The target is a HIT domain-containing protein from the Terrabacteria group: MIKMNCIFCKIIKGDIPSYTIYEDDIVKVFLDVNPMSPGHMLIIPKKHFENLDDIDIDTLTHINEIAKKMHILLKEKLNIDGMSIIQNNGDVQEVKHYHMHLKPYYKENNGISVEEVYKKLIG

The starting binder is a nanobody (VHH): EVQLVESGGGVVQPGGSLRLSCAASGFTVSRAIMYWYRQAAGIERELIASITGVGLTYYVDSVKGRFTISRDNSENTMYLQMNSLRAEDTGLYYCASFPAPSGPSEPPRKYWGQGTLVTVSS

This is the structural model for those sequences.
Amino acid sequence: MIKMNCIFCKIIKGDIPSYTIYEDDIVKVFLDVNPMSPGHMLIIPKKHFENLDDIDIDTLTHINEIAKKMHILLKEKLNIDGMSIIQNNGDVQEVKHYHMHLKPYYKENNGISVEEVYKKLIG
Amino acid sequence: EVQLVESGGGVVQPGGSLRLSCAASGFTVSRAIMYWYRQAAGIERELIASITGVGLTYYVDSVKGRFTISRDNSENTMYLQMNSLRAEDTGLYYCASFPAPSGPSEPPRKYWGQGTLVTVSS
């Protein structure tokens, strides 16, 4: 189900552009434009689920499979030293559409832009 | 200027094969996500396959094992090899992509080809 007022649903429809890294019939993966670190990306389901309360197990399983593939990509292209996976529920959610954050960690600070990160991850 | 041009569509019998091509200009296919979509009459466009710049592929379940997405970087062209075609594969096939950003600080736009018609009928 697509919701008209949801910013992530608008990104899925293409009404709001995104730095898309991967897409299939279940999920879209794109870069956070206000990243906590270079390579910070979001995995979102295309169907509107609010959080853990309404998302189904098969969709969760698929999101985690894609997270594993993105972890490999981040290691290969950005030489990350670690990665945190964060999924907020309840009052800590800024957007009421399920999203899994992949937040890279680096021992040495680097300041490469979202645009430069996109170029590295895409090709 | 970005352009995507599909070719290779046609009429084929059930069980047959076709190879679709998507020739790209204005960007390099190896540095973009390339997509194949299918649109049957009365239905919204359906994503059926994709390939990332690093070669990660996706196929919708209805085409897995029958269709293969690939690209030829020297020809700047993406392909869809379609085997074991069925009547339900009939439709207009589009390629699409997110090429490099059009300006600094802006995410790339999705570009579409005009489509090539595939008809599977006896």

The site centres on target residues P17 to D25, a strand and its flanking loops, with the acidic E23, D24 and D25 at one end. Nearby target helices supply K69 and L73, along with E115, Y118 and I122. The nanobody meets the acidic stretch with Y35, L47, S50, Y58 and K110, sets I33 against the strand, and lays its proline-rich CDR3 over target Y19 and Y118. Numbering is sequential along each chain and follows no antibody scheme.

All structures and effects on binding described here are computed, so they are plausible estimates rather than measurements. Each mutant is made from, and compared with, the current lead, which at first is the starting nanobody.

## Mutant 1: P104→S

Carrying P104→S, the modelled complex appears about as stable as that of the current lead. P104, in CDR3, only grazes target E115, and serine makes no lasting contact. The backbone of binder E106 also loses its hydrogen bond to target Y19, at no evident net cost. The mutation is not kept.

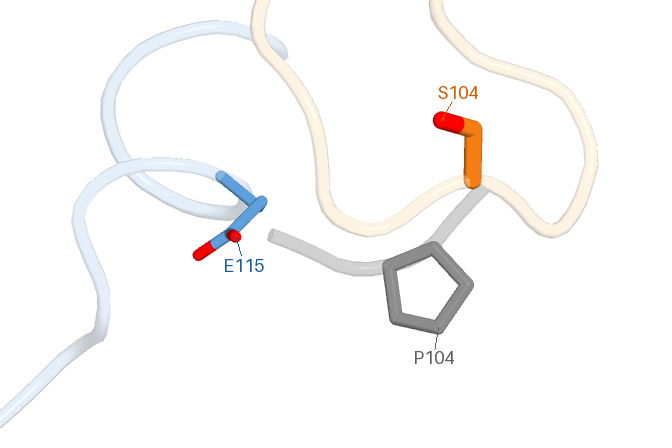
P104→S beside target E115, with the old side chain in gray, the new one in orange and the target in blue. The close-ups each come from a single predicted structure, whose polar contacts are dashed; the discussion ignores those that don't recur across predictions.

## Mutant 2: V54→N + P108→E

With V54→N + P108→E, the predicted affinity for the target falls. In the current lead, V54 of CDR2 rests on target L73, and P108 of CDR3 lies against target Y19 and Y118. The mutant cannot be placed reliably on the target. Both mutations put polar groups at largely nonpolar contacts, a plausible cost, though their separate shares are unknown.

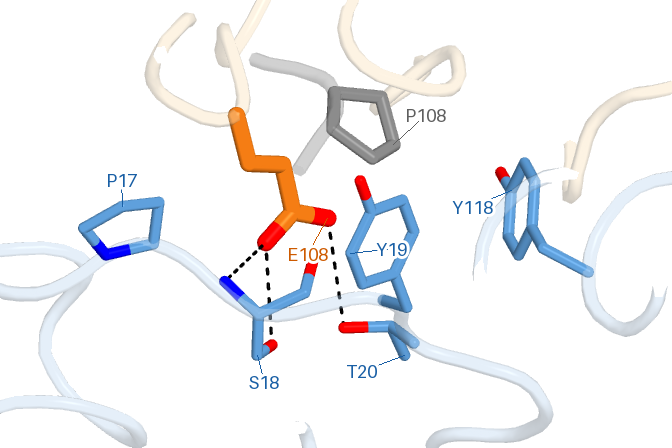
P108→E with target P17, S18, Y19, T20 and Y118.

## Mutant 3: Y58→R

With Y58→R in place, the binder is predicted to underperform the current lead. Y58, in CDR2, lies against target D24 and D25 and hydrogen-bonds to D25. Arginine might seem a natural partner for these aspartates, yet it yields no well-defined complex. The flat ring may offer a fit that a flexible, positively charged chain cannot replace.

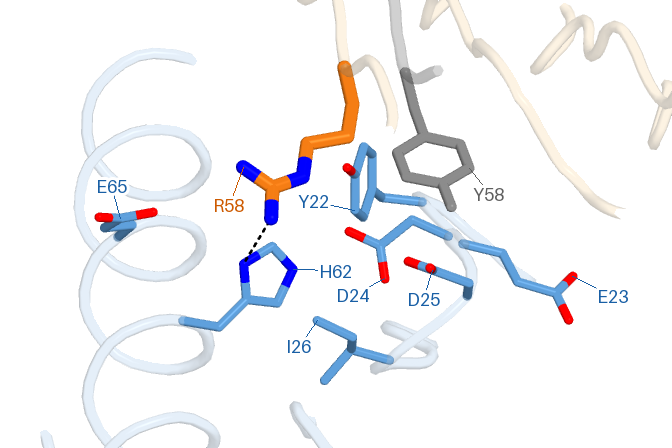
Y58→R with target Y22 to I26, H62 and E65.

## Mutant 4: R31→N + G53→Y

If R31→N + G53→Y is tested, it is expected to come out behind the current lead. R31 of CDR1 merely brushes target I122 and G123, whereas G53 of CDR2 forms a backbone-to-backbone hydrogen bond with I122. The mutant's placement is uncertain. A bulky ring in place of glycine could obstruct that close approach, but the pair does not isolate this effect.

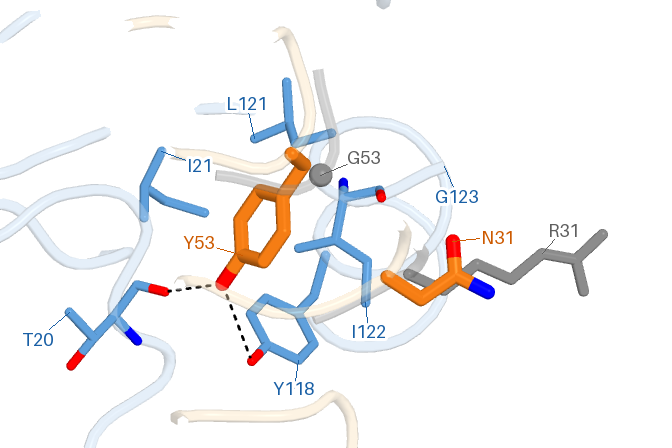
R31→N + G53→Y with target residues including Y118, L121, I122 and G123.

## Mutant 5: Y58→F

Y58→F pushes predicted binding upward. Phenylalanine keeps the ring against target D24 and D25 while giving up the hydrogen bond to D25. The ring therefore seems to be the useful part of the side chain. A hydroxyl must shed water to bond at an interface, and here it may not repay that cost. This mutant becomes the current lead.

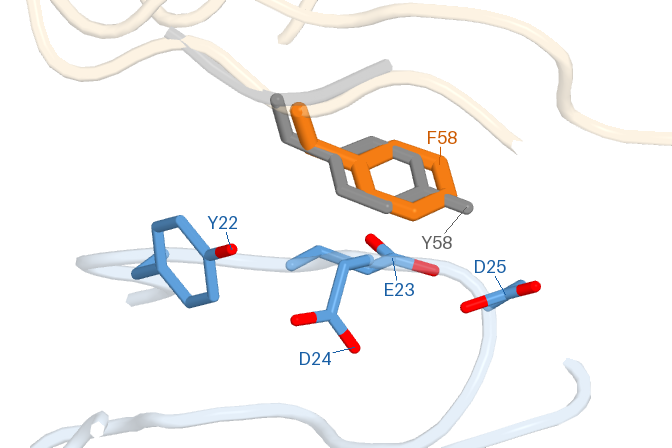
Y58→F with target Y22, E23, D24 and D25.

## Mutant 6: S105→Y

S105→Y is predicted to impair binding to the target. S105 sits in CDR3, in glancing contact with target Y19 and E115. Tyrosine could in principle cover more of that surface, but no dependable arrangement of the complex emerges. This part of the loop may accommodate a small side chain more easily than an aromatic one.

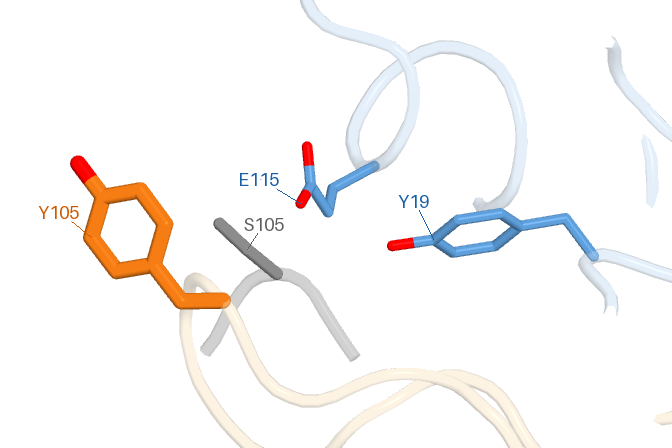
S105→Y with target Y19 and E115.

## Mutant 7: S50→E

Carrying S50→E, the modelled complex appears far less stable than that of the current lead. S50 of CDR2 hydrogen-bonds to the backbone of target E23, a close contact suited to a short side chain. The mutant has no clear binding geometry. Glutamate is probably too long for the space, and it would bring negative charge toward target E23 and D24.

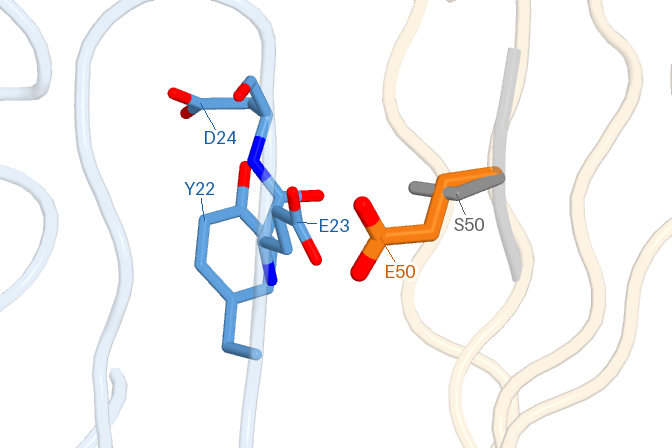
S50→E laid onto the earlier design's pose, with target Y22, E23 and D24.

## Mutant 8: Y35→P

With Y35→P, the computed affinity falls steeply. Y35 of CDR1 both leans on target E23 and hydrogen-bonds to it, and with proline the binder finds no convincing position. Proline has neither the reach nor the hydroxyl for these contacts. It also lacks a backbone amide hydrogen, so it may disturb the nanobody's own sheet.

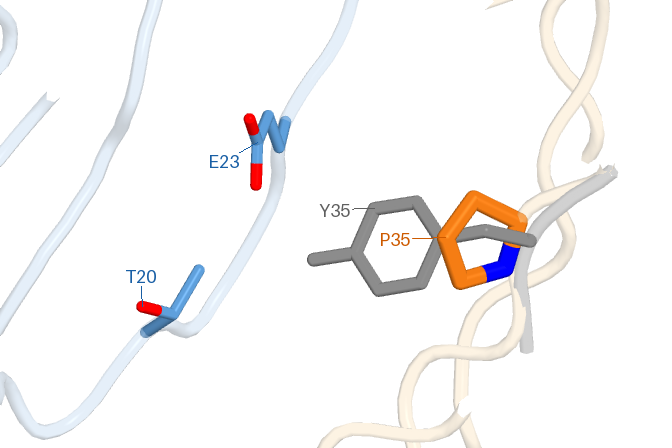
Y35→P laid onto the earlier design's pose, with target T20 and E23.

## Mutant 9: P104→S

With P104→S in place, now alongside F58, the binder is predicted to outbind the current lead. Here P104 has no persistent target contact, while serine lightly touches target E115. The backbone of binder F98 also regains a hydrogen bond to target Y118 that the starting design had. Removing proline's constraint may let CDR3 settle differently. The same mutation is neutral in mutant 1, so its value seems to depend on the surrounding sequence. The current lead now carries Y58→F + P104→S.

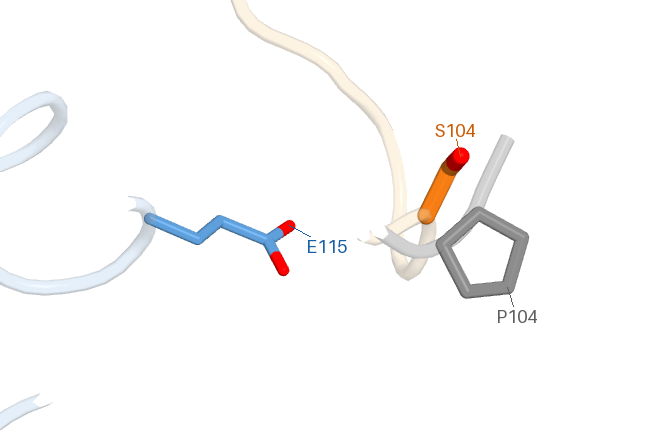
P104→S with target E115.

## Mutant 10: V54→G + P107→L

If V54→G + P107→L is tested, it is expected to finish far behind the current lead. Binder V54 contacts target L73 and G123, while P107 of CDR3 fits against target P17, S18 and Y19. The new contacts cannot be assigned with confidence. Glycine removes a nonpolar side chain, and leucine replaces a compact, rigid ring, so either or both could be responsible.

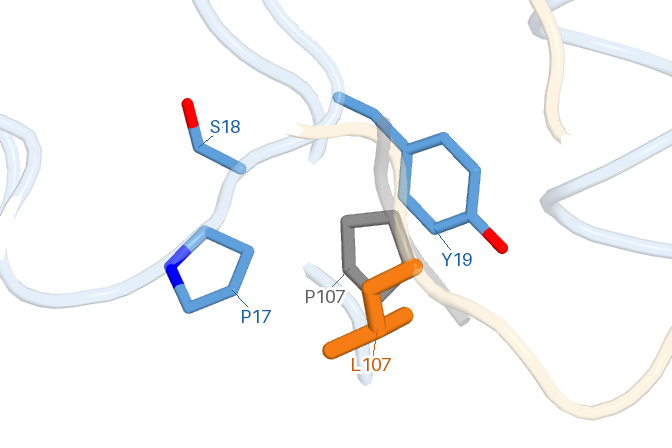
P107→L with target P17, S18 and Y19.

## Mutant 11: A32→R + I33→F

A32→R + I33→F pushes predicted binding sharply downward. In CDR1, A32 scarcely reaches target I122, but I33 sits directly on the strand at target T20 and I21. No trustworthy complex is obtained for the mutant. Both replacements are larger, which suggests crowding against the target or within the loop, without showing which matters more.

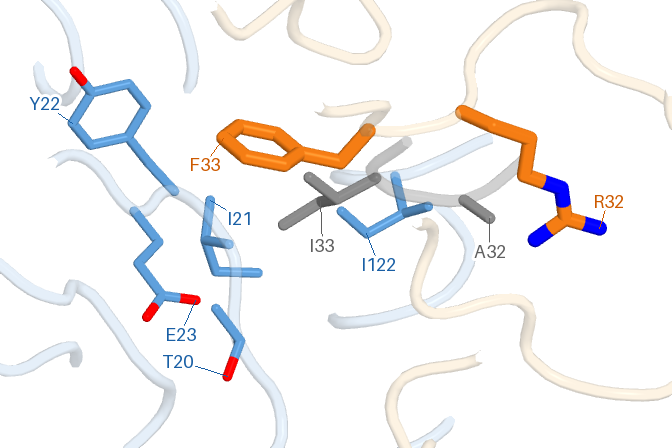
A32→R + I33→F with target T20 to E23 and I122.

## Mutant 12: A32→E + P108→I

A32→E + P108→I is predicted to impair binding severely. The pair adds charge at the binder's marginal contact with target I122 and removes the proline lying on target Y19 and Y118. The resulting orientation is unresolved. Polar and nonpolar replacements of P108 both occur in losing mutants, hinting that its ring shape matters. However, neither is tried alone, and A32 likewise changes in two losing pairs.

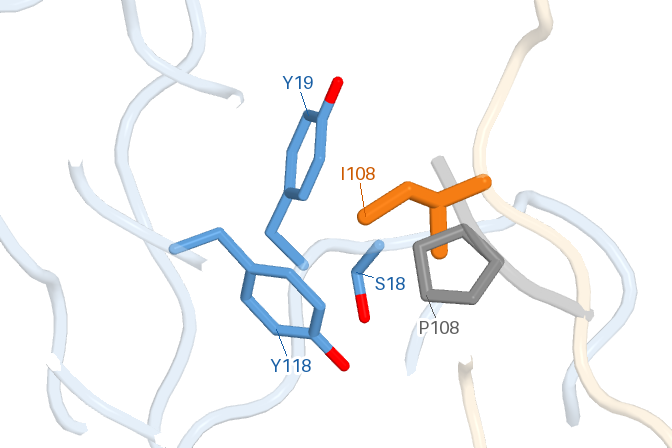
P108→I with target S18, Y19 and Y118.

## Mutant 13: F58→E

Carrying F58→E, the complex is computed to be much less stable than that of the current lead. The ring that covers target D24 and D25 gives way to a carboxylate, and the binder has no settled placement. Lost packing and charge repulsion probably combine. Taken together, the variants at position 58 favor an uncharged aromatic ring over either charge.

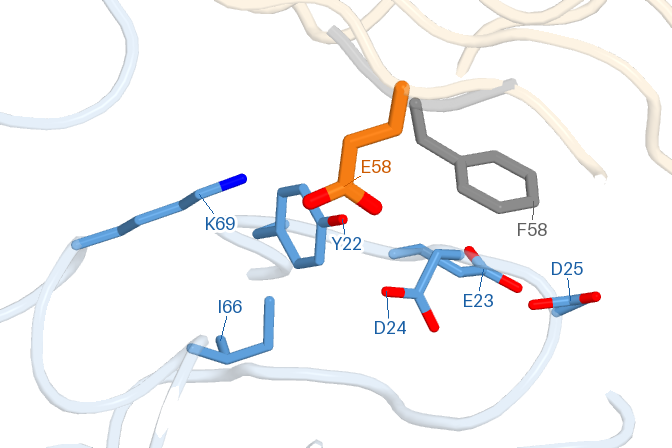
F58→E laid onto the earlier design's pose, with target Y22 to D25, I66 and K69.

## Mutant 14: G103→Y

With G103→Y, the predicted affinity falls. Neither glycine nor tyrosine at this CDR3 position stays in contact with the target, so the contacts do not explain the loss. Glycine permits backbone angles that other residues resist, and the loop may rely on that freedom.

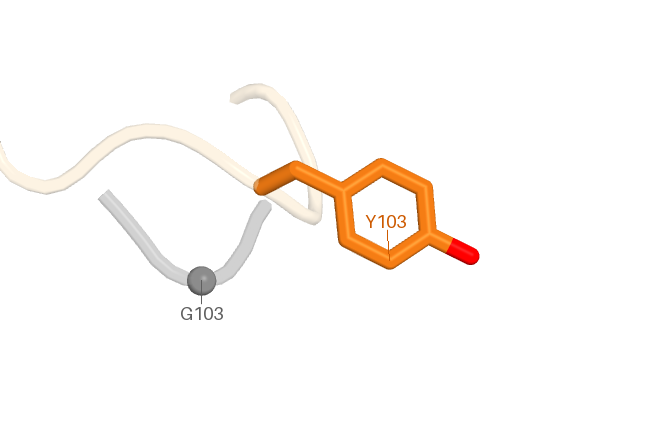
G103→Y with the old binder laid onto the new pose and no target residue near enough to draw.

## Mutant 15: S105→F

With S105→F in place, the binder is expected to underperform the current lead. The backbone of binder residue 105 hydrogen-bonds to target Y19 both before and after, and phenylalanine adds packing against target E115. A nonpolar ring may be a poor neighbour for that charged side chain, or may strain the loop. As with tyrosine, aromatic bulk seems unwelcome here, even when it adds contact.

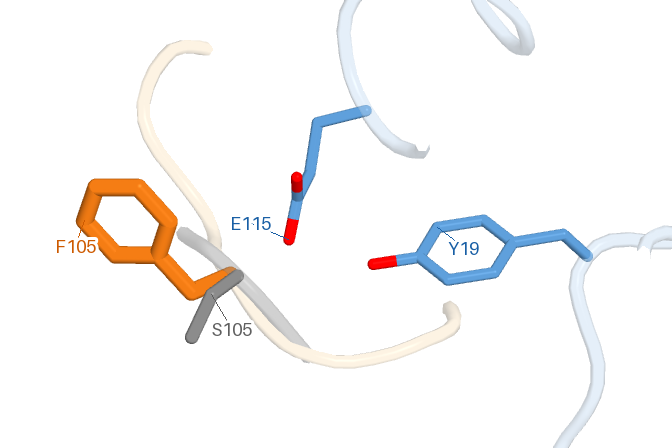
S105→F with target Y19 and E115.

## Mutant 16: P101→L

If P101→L is tested, it is expected to come out roughly level with the current lead. Although P101 of CDR3 lies on target E115 and Y118 in the starting design, it has no sustained contact in the current lead, and leucine gains none. The position seems to tolerate the exchange, which is not carried forward.

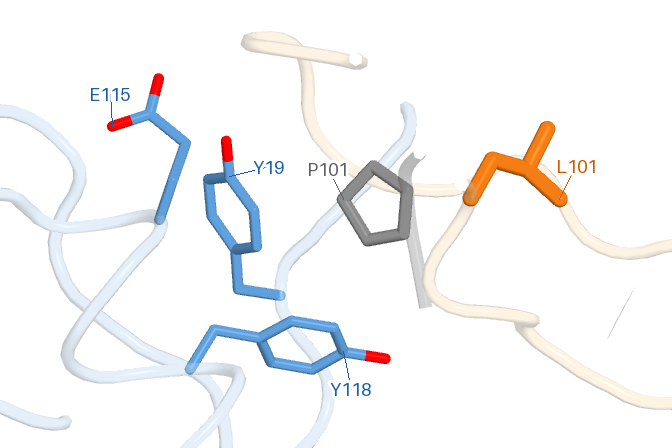
P101→L with target Y19, E115 and Y118.

## Mutant 17: F98→Q + A100→L

F98→Q + A100→L pushes predicted binding strongly upward. In CDR3, F98 simply rests against target T20, whereas glutamine hydrogen-bonds to T20 and to the backbone of target S18, keeping its own backbone bond to target Y118. A100 contacts Y118 alone, while leucine extends the packing to target K119.

An amide plausibly suits the polar groups along the strand, and leucine the aromatic ring and lysine methylenes on the helix, though neither mutation can be credited separately. Elsewhere, binder I33 shifts from target T20 and I21 to Y22, and binder K110 comes near the like-charged target K28. Both mutations join the current lead.

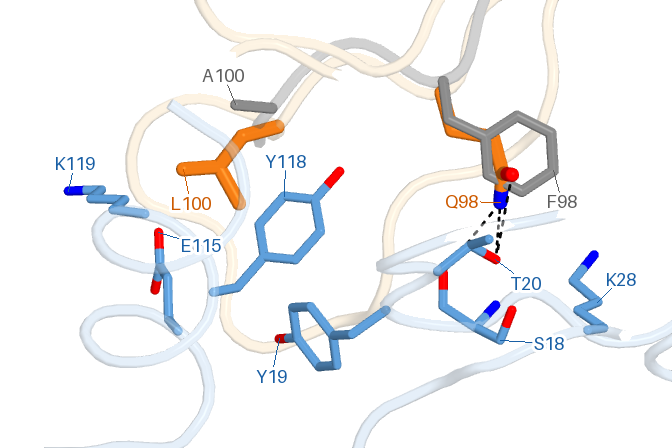
F98→Q + A100→L with target residues including S18, T20, Y118 and K119.

## Mutant 18: R109→V

R109→V is predicted to impair binding to the target. R109 of CDR3 only skims target P17, and valine makes fuller contact with it, so the contacts do not account for the decline. Arginine may contribute through the loop's shape or through longer-range attraction to acidic target residues. The current lead keeps R109.

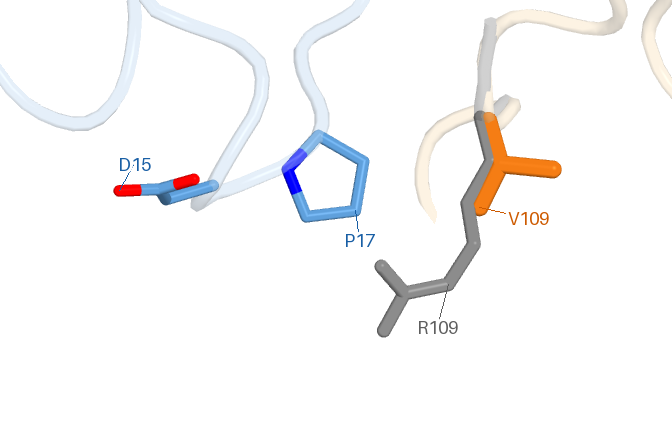
R109→V with target D15 and P17.

## The final design and its interface

The best design overall is mutant 17, which carries Y58→F + F98→Q + A100→L + P104→S: EVQLVESGGGVVQPGGSLRLSCAASGFTVSRAIMYWYRQAAGIERELIASITGVGLTFYVDSVKGRFTISRDNSENTMYLQMNSLRAEDTGLYYCASQPLPSGSSEPPRKYWGQGTLVTVSS

It is predicted to bind far better than the starting nanobody, and its interface is modelled with confidence.

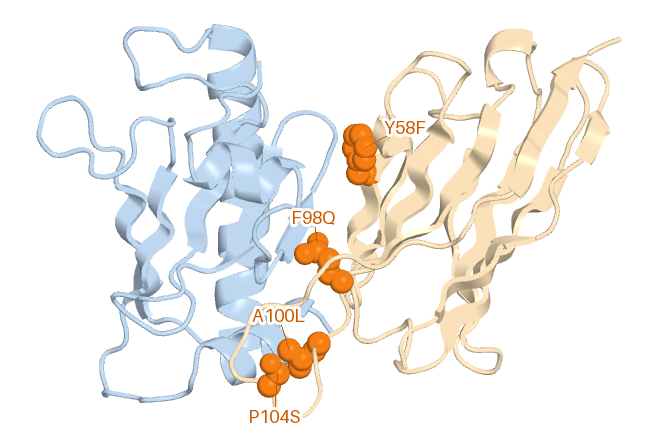
The final complex, with the target in pale blue, the binder in pale orange and the side chains that differ from the start as orange spheres.

At the target's acidic stretch, the predictions favor close fit and mostly neutral side chains. Binder Y35 and the small S50 hydrogen-bond to target E23, L47 lies against E23 and D24, and K110 supplies a salt bridge to E23. Position 58 does best with phenylalanine, which finally covers target Y22, D24 and D25. Nearby, the favored design keeps aliphatic I33, V54 and L56 against target Y22, L73 and I122, and glycine at 53 for a backbone bond to I122.

In CDR3, the predictions favor a polar amide at 98, facing target S18 and T20, together with leucine at 100 on target Y118 and K119. Prolines remain at 107 and 108 against target P17 to Y19 and Y118, although the evidence for them, as for positions 33, 53 and 54, comes from paired mutations. Small residues at 103 to 105 and arginine at 109 are preferred despite making little contact.

The changes to avoid, by these predictions, are either charge at binder position 58, glutamate at 50, proline at 35 and aromatic bulk at 103 or 105. This target appears to reward side chains matched to its local shape and polarity more than added contact alone.